Client: The site I want to cover on bacterial dephospho-CoA kinase is chemically mixed: a strand flanked by acidic side chains, next to a helix bearing lysine and small nonpolar residues. How does a nanobody satisfy both?

The target sequence is: MKIIGIGGMNGSGKDTVAKYLSEKFGFLNASATEMFLEELKKRGWPPDRESKRKLSAEWRREFGLGVIVDKGVELFNADPKKYKGLAVGSLRNPGEADRVHELGGIMLWVDAEPSIRYERIQKNLAERKGTHVEENKTFEEFLAEEKAEMKHSGDAATLSMGDVKARADITLDNSANVDSFKKTIEKALAAYL

The starting nanobody is: QVQLVESGGGLVQTGDSLRLSCAASGRTSSIELMGWFRQAPGKERELVAAINKDGTYTYYADFAKGRFTISRDNAKNMLYLRMSSLKPEDTAVYYCAAALAWLKNVPTSIFDYWGQGTQVTVSS

Modelled complex:
Amino acid sequence: MKIIGIGGMNGSGKDTVAKYLSEKFGFLNASATEMFLEELKKRGWPPDRESKRKLSAEWRREFGLGVIVDKGVELFNADPKKYKGLAVGSLRNPGEADRVHELGGIMLWVDAEPSIRYERIQKNLAERKGTHVEENKTFEEFLAEEKAEMKHSGDAATLSMGDVKARADITLDNSANVDSFKKTIEKALAAYL
Amino acid sequence: QVQLVESGGGLVQTGDSLRLSCAASGRTSSIELMGWFRQAPGKERELVAAINKDGTYTYYADFAKGRFTISRDNAKNMLYLRMSSLKPEDTAVYYCAAALAWLKNVPTSIFDYWGQGTQVTVSS
């Protein structure tokens, strides 16, 4: 079983990698975000950052640091002839990255220019009902929040993005258009696929 | 788009040192990996050295180990190759190259952007 774990900066378009692997290369697309949202819905919890953090901590405590990857493996093994491999997206915990490597997989890190990532995030917020640009997040505030998320604080939850990036086997830039990014994905993964 | 311009090539003697420079312009923040290649007459282009964006990864071909040093100055958008103890077999056109992805065991095909090259000639 080929396993590809995917992490990346917010607004980098990391979901495009998992989607492309699924559509072009027959991978199972197992999204950490969707797993959390499905479980939060089951529990009647709001789909907010605090609830995701709480659920993540509970799952790691109960099932181990590789719980998201292991849940993806379970989905793959339910019909193992259906898929060419497993893509586990939205990984934010270094224990998940370590689990990918333990299973013989590779870790990808997706990034883009901060201004482009900010514009993508703002556009998505503006397009959604119930979400307002009036939340007053400037580009400078966005950069400051990102720096804080990348800093070590001694708390495992606050170490996740920088430590996931440190475990990447491949980094990909998605600052240009989607067609350019797909070519970059294919070139970077040619020996693995 | 990314543009790359090499400089610093020339004629030198065996045992000399030489520093190649490569100026990058355009969307330089997208560059995940930069490298130096060389091509001698009648031979295939070969990777000499590579360095990733934050400098945590460097690669050197066997013939370059101990003699060549790759470095990168992101503030100036410059790539350097310091070559020492030059030999006649180092005679080649040297190319600067850039890629939008970084990985270990770098394939030549990952590099999307290339300079025009700078000639290095090492006389005996």

Consultant: Every structure and binding effect here comes from computation, with nothing measured. Numbering is sequential along each chain, not by an antibody scheme. At the start, the binder's CDR3 runs along the target strand, with backbone hydrogen bonds from L100 to target D173 and from W102 to target T171. Binder L103, I110 and D112 meet the helix around target K187 and A188, while CDR1 faces target E113, T171, D173 and S175.

Client: Does E32Y make this binder stickier to the target?

Consultant: No, it is predicted to be far less sticky. Binder E32 in CDR1 hydrogen-bonds to target T171, despite lying near the like charge of D173. With tyrosine, the complex has no reliable placement. I infer that the bond, or glutamate's fit, matters more than relieving the repulsion.

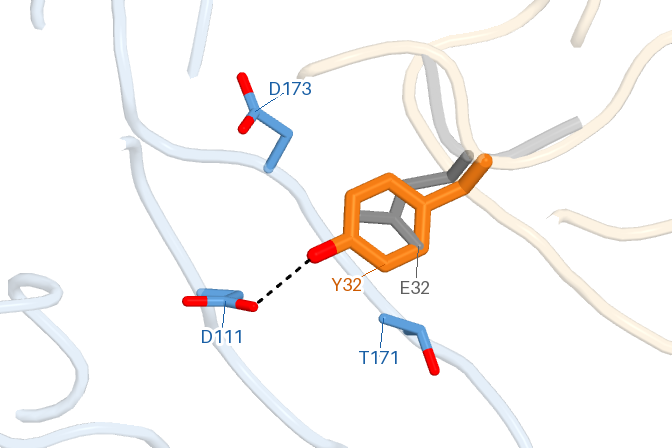
E32Y near target D111, T171 and D173, with the old side chain gray, the new one orange and target residues blue. These views use one predicted model apiece and draw its polar contacts as dashes; the text goes by what most predictions agree on, which may be fewer bonds.

Client: Would L100A/A101V/P107S hurt the binder's grip?

Consultant: Yes, it is expected to weaken binding. Among these CDR3 positions, A100 keeps the backbone bond to target D173, V101 extends its contact from target L172 to T184 and A188, and 107 stays clear of the target. However, binder S30 loses its hydrogen bonds to target D173 and S175, and binder I110 leaves A188. The loops may have shifted, but no single substitution can be blamed.

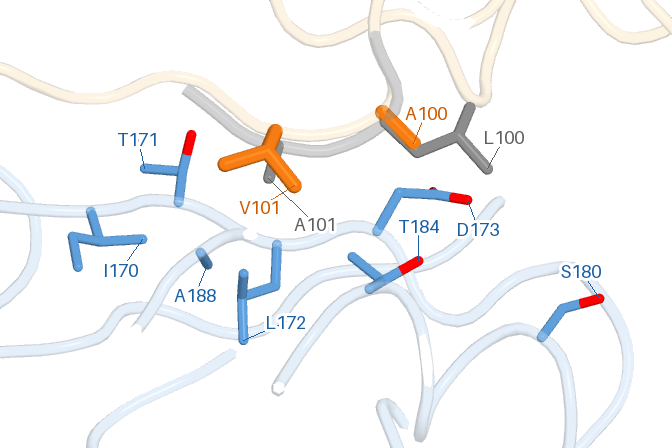
L100A and A101V beside target I170 to D173, S180, T184 and A188.

Client: With S29D, would you call the result a stronger or weaker binder?

Consultant: Weaker, by prediction. Binder S29 in CDR1 hydrogen-bonds to target E113. Aspartate still touches that glutamate but trades the bond for a like-charge encounter, which probably explains the decline. Binder W102 also loses its packing with target T171.

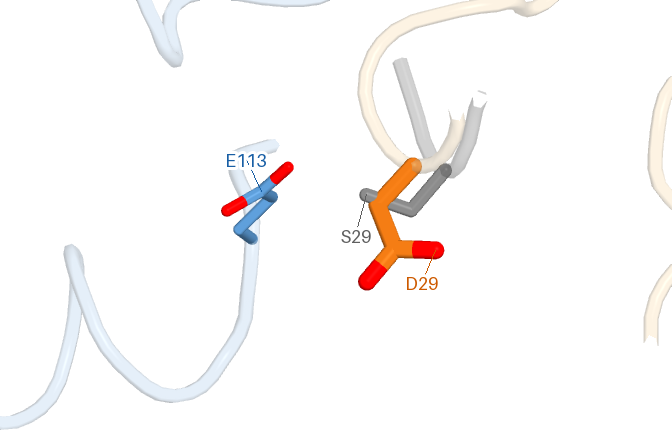
S29D beside target E113.

Client: Does V106P sacrifice binding strength?

Consultant: No, computed strength improves, and this candidate becomes the current lead. Neither residue at this CDR3 position has a lasting target contact, so contacts do not explain the gain. Proline restricts the backbone and might help hold the loop in shape.

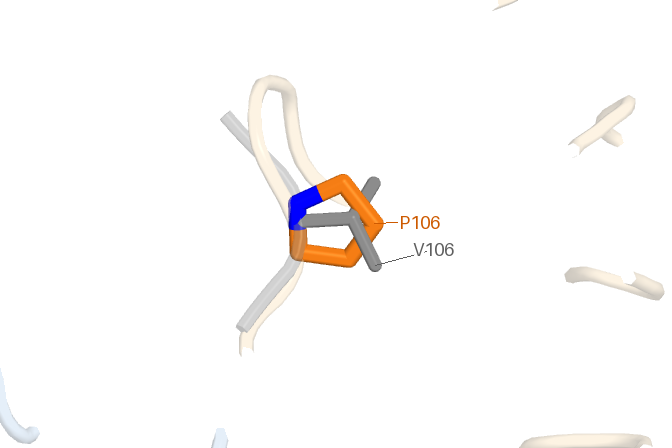
V106P, with no target residue close enough to draw.

Client: Is binding enhanced by adding R27Y?

Consultant: No, predicted binding is diminished. Binder R27 in CDR1 forms a salt bridge with target E113, which the uncharged tyrosine only grazes. Binder S29 also loses packing with E113, and S30 its bond to target D173. A new backbone hydrogen bond from binder S109 to target K187 apparently cannot compensate.

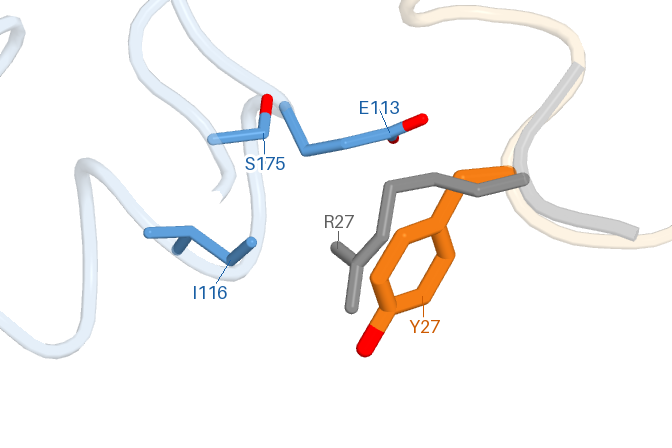
R27Y near target E113, I116 and S175.

Client: Does L33E make the current lead stickier?

Consultant: Yes, far stickier in the model, so it joins V106P in the current lead. Neither leucine nor glutamate at this CDR1 position engages the target steadily. Instead, binder E32 exchanges packing for a hydrogen bond with target T171, and binder W102 gains contact with target D169 and I170, although binder I110 leaves A188. The benefit looks indirect, perhaps through better seating of the loops along the strand.

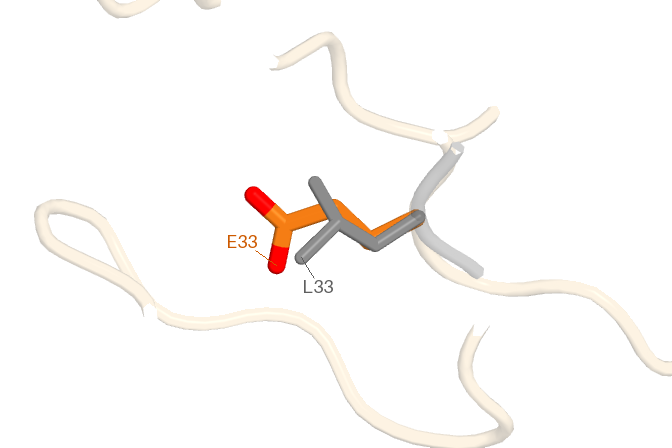
L33E, with no target residue close enough to draw.

Client: Would P107R hurt the grip?

Consultant: No, predicted binding holds about steady, and the current lead stays. Where proline had no lasting contact, arginine reaches from CDR3 to hydrogen-bond with the backbone of target K187 and A188. Binder K104 also gains a backbone bond with target D169. The cost of desolvating and ordering a long side chain may cancel these gains.

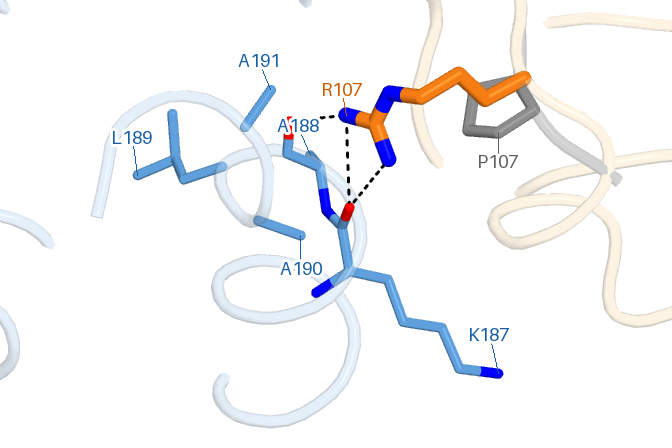
P107R beside target K187 to A191.

Client: Would D112L give a stronger or weaker binder?

Consultant: Much weaker, according to the prediction. Binder D112 in CDR3 forms a salt bridge with target K187, whereas leucine merely brushes that lysine and T184. Binder E32 also slips from hydrogen bonding to simple packing with target T171. Binder I110 regains target A188, but nonpolar contact seems a poor replacement for the charge pair.

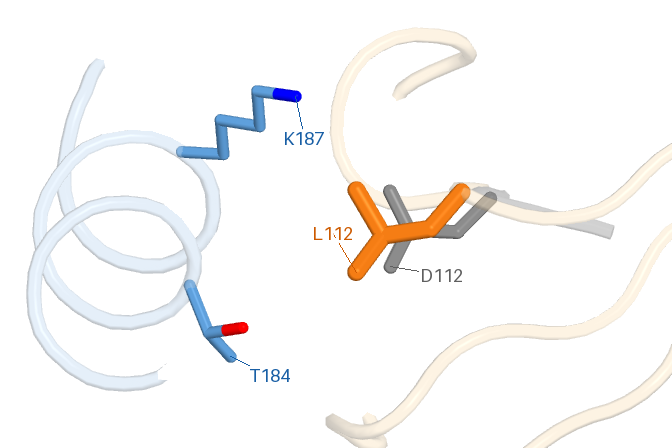
D112L near target T184 and K187.

Client: Does Y57H sacrifice binding strength?

Consultant: No, computed strength is roughly preserved, and the current lead is unchanged. This CDR2 position makes no persistent target contact with either ring, which fits the indifference.

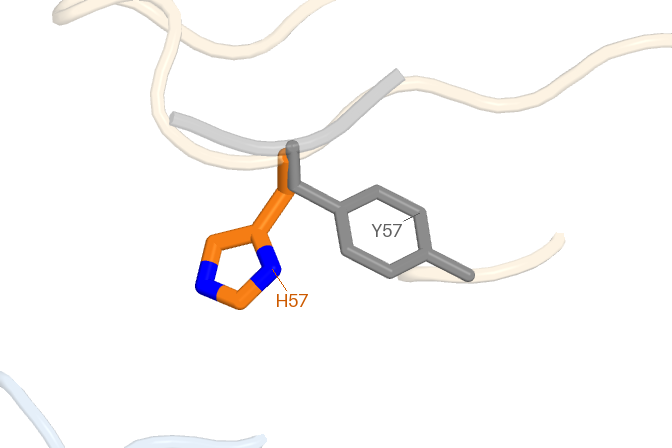
Y57H, with no target residue close enough to draw.

Client: Is binding enhanced by I110W?

Consultant: No, it is predicted to be greatly diminished. Binder I110 in CDR3 rests against target K187. Tryptophan keeps that contact, adds a backbone hydrogen bond to it and reaches target A188, but binder L103 loses A188. The large ring probably crowds its neighbour off the helix, so extra contact at one position need not help the whole.

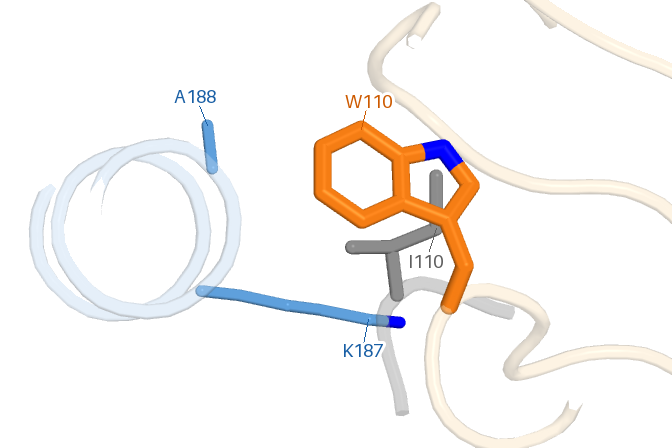
I110W beside target K187 and A188.

Client: Does W102Y make the binder stickier?

Consultant: No, less sticky in the model. Binder W102 lies across target D169, I170 and T171. Tyrosine retains the backbone bond to T171 but loses that packing, while binder S30 and E32 lose their hydrogen bonds to target D173 and T171, respectively. The broader indole seems to cover the strand better.

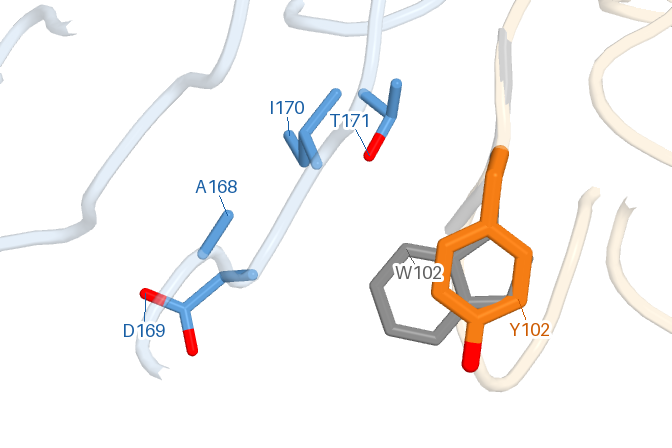
W102Y beside target A168 to T171.

Client: Would A101S hurt the grip?

Consultant: No, binding is expected to stay about level, so the current lead stands. In this design, alanine and serine at this CDR3 position both only skim target T171, L172, T184 and A188. The added hydroxyl appears to fit without contributing.

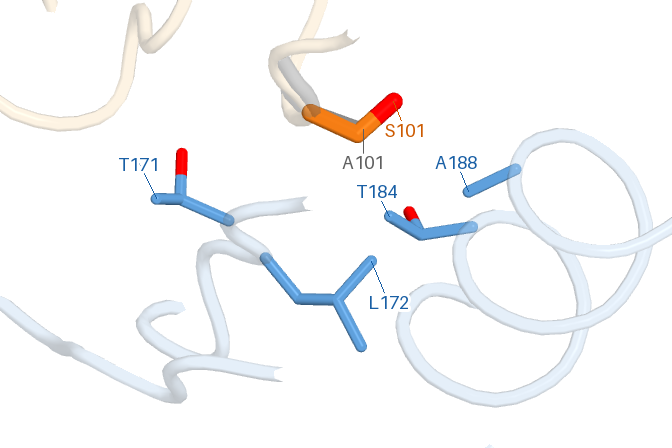
A101S near target T171, L172, T184 and A188.

Client: Would you call E32S/L100F/S109I stronger or weaker?

Consultant: Far weaker, as predicted. In the current lead, binder E32 bonds to target T171, L100 pairs its backbone with target D173, and S109 lightly touches target K187. The variant has no dependable pose, so its contacts cannot be read. Losing E32 is a plausible cause given E32Y, but the added bulk at 100 or 109 could also be responsible.

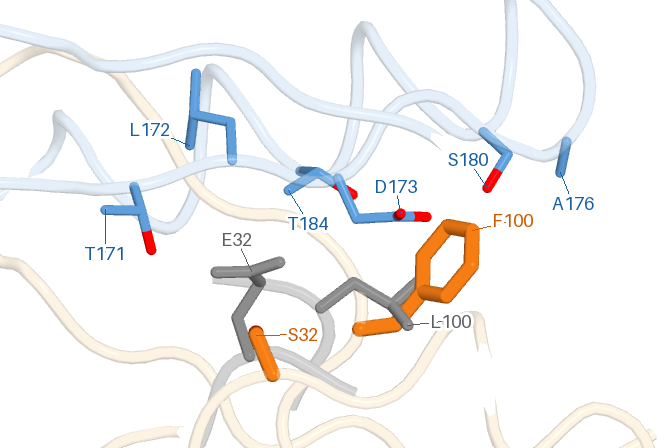
E32S and L100F laid onto the earlier design's pose, near target T171 to D173, A176, S180 and T184.

Client: Does S29Y/Y57H/P107R sacrifice binding strength?

Consultant: No, predicted strength improves, and all three enter the current lead. Binder S29 engaged only target E113; tyrosine spreads over target D111, A112, E113 and P114 and hydrogen-bonds to D111. Binder H57 stays off the target, R107 bonds to the backbone of target K187 and A188, and K104 pairs with target D169. Binder S30 and E32 gain packing along the strand, while R27 loses packing with E113. Y57H and P107R were each neutral alone, which points toward the tyrosine, but without S29Y alone the credit belongs to the combination.

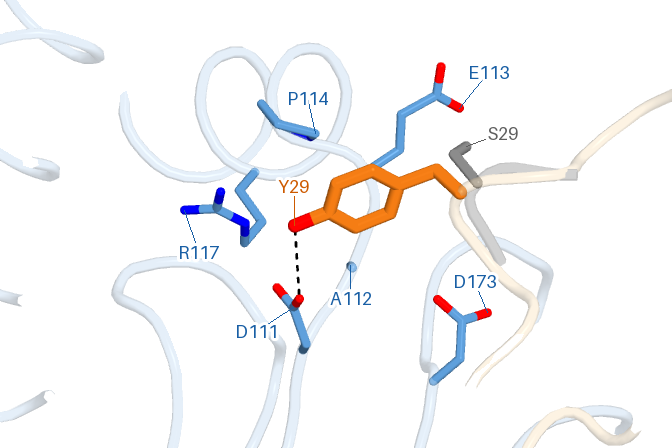
S29Y beside target D111 to P114, R117 and D173.

Client: Is binding enhanced by I110V?

Consultant: No, it is essentially unaltered in the prediction, and the current lead keeps isoleucine. The shorter valine makes only glancing contact with target K187. This binder position seems to tolerate a little less bulk far better than much more.

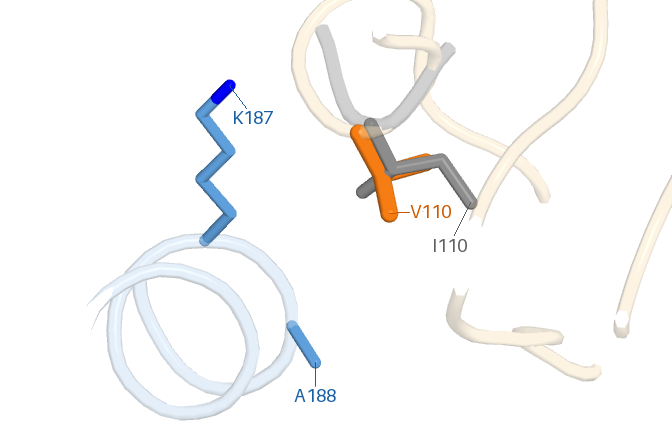
I110V near target K187 and A188.

Client: Does E32Y make the current lead stickier, now that its neighbours have changed?

Consultant: No, it is computed to be far less sticky. Binder E32 hydrogen-bonds to and rests against target T171, despite nearby D111 and D173. Tyrosine holds no steady contact, and binder Y29 loses target D111 and A112. New contact between binder L100 and target D173, and a salt bridge from binder K104 to target D169, do not make up for this. As before, glutamate appears to help position CDR1.

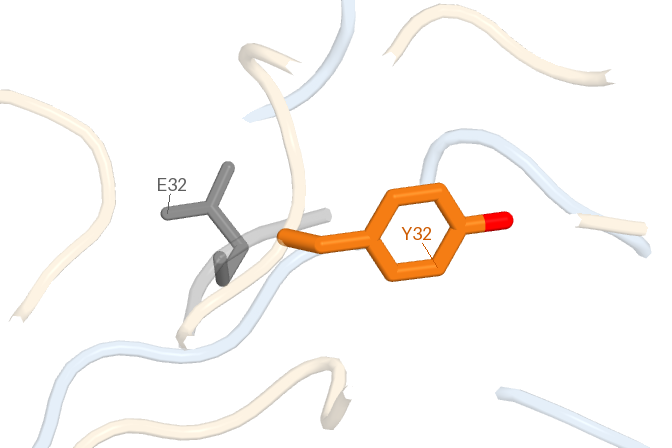
E32Y with the old binder laid onto the new pose, and no target residue close enough to draw.

Client: Which design comes out best overall?

Consultant: The one carrying S29Y/L33E/Y57H/V106P/P107R. It is predicted to bind far better than the start, with a confidently modelled interface that also includes a salt bridge from binder K53 in CDR2 to target D111.

Its sequence is: QVQLVESGGGLVQTGDSLRLSCAASGRTYSIEEMGWFRQAPGKERELVAAINKDGTHTYYADFAKGRFTISRDNAKNMLYLRMSSLKPEDTAVYYCAAALAWLKNPRTSIFDYWGQGTQVTVSS

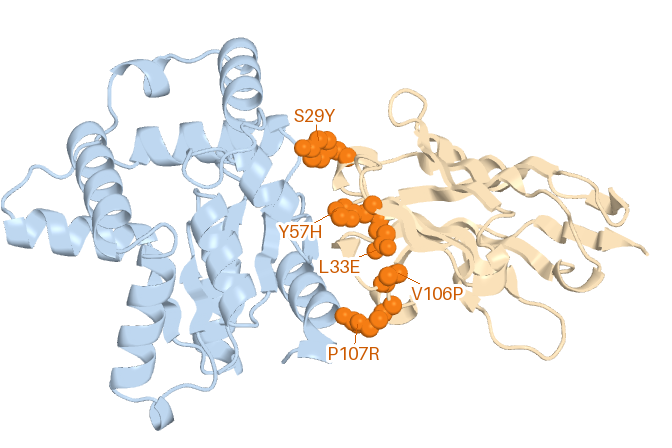
The final complex, with the target pale blue, the binder pale orange and side chains that differ from the start as orange spheres.

Client: So what does this target want from a binder?

Consultant: The predictions favor a CDR3 that pairs its backbone with the target strand through binder positions 100, 102 and 104, with tryptophan at 102 covering target D169 to T171. At the helix, they favor aspartate at binder 112 for target K187, with L103 and a modest aliphatic residue at 110 beside it. Alanine or serine suits 101.

In CDR1, they favor arginine over tyrosine at 27, S30 bonding to target D173 and S175, and glutamate at 32 for target T171, despite the acidic surroundings. Tyrosine at 29, alongside H57 and R107, suits the target's D111 to P114 stretch. Binder E33 and P106 help without steady target contact, so supporting positions deserve attention too.

The predictions argue against aspartate at 29 facing target E113, tyrosine at 32 or 102, tryptophan at 110, and trading the salt bridge at 112 for a nonpolar side chain.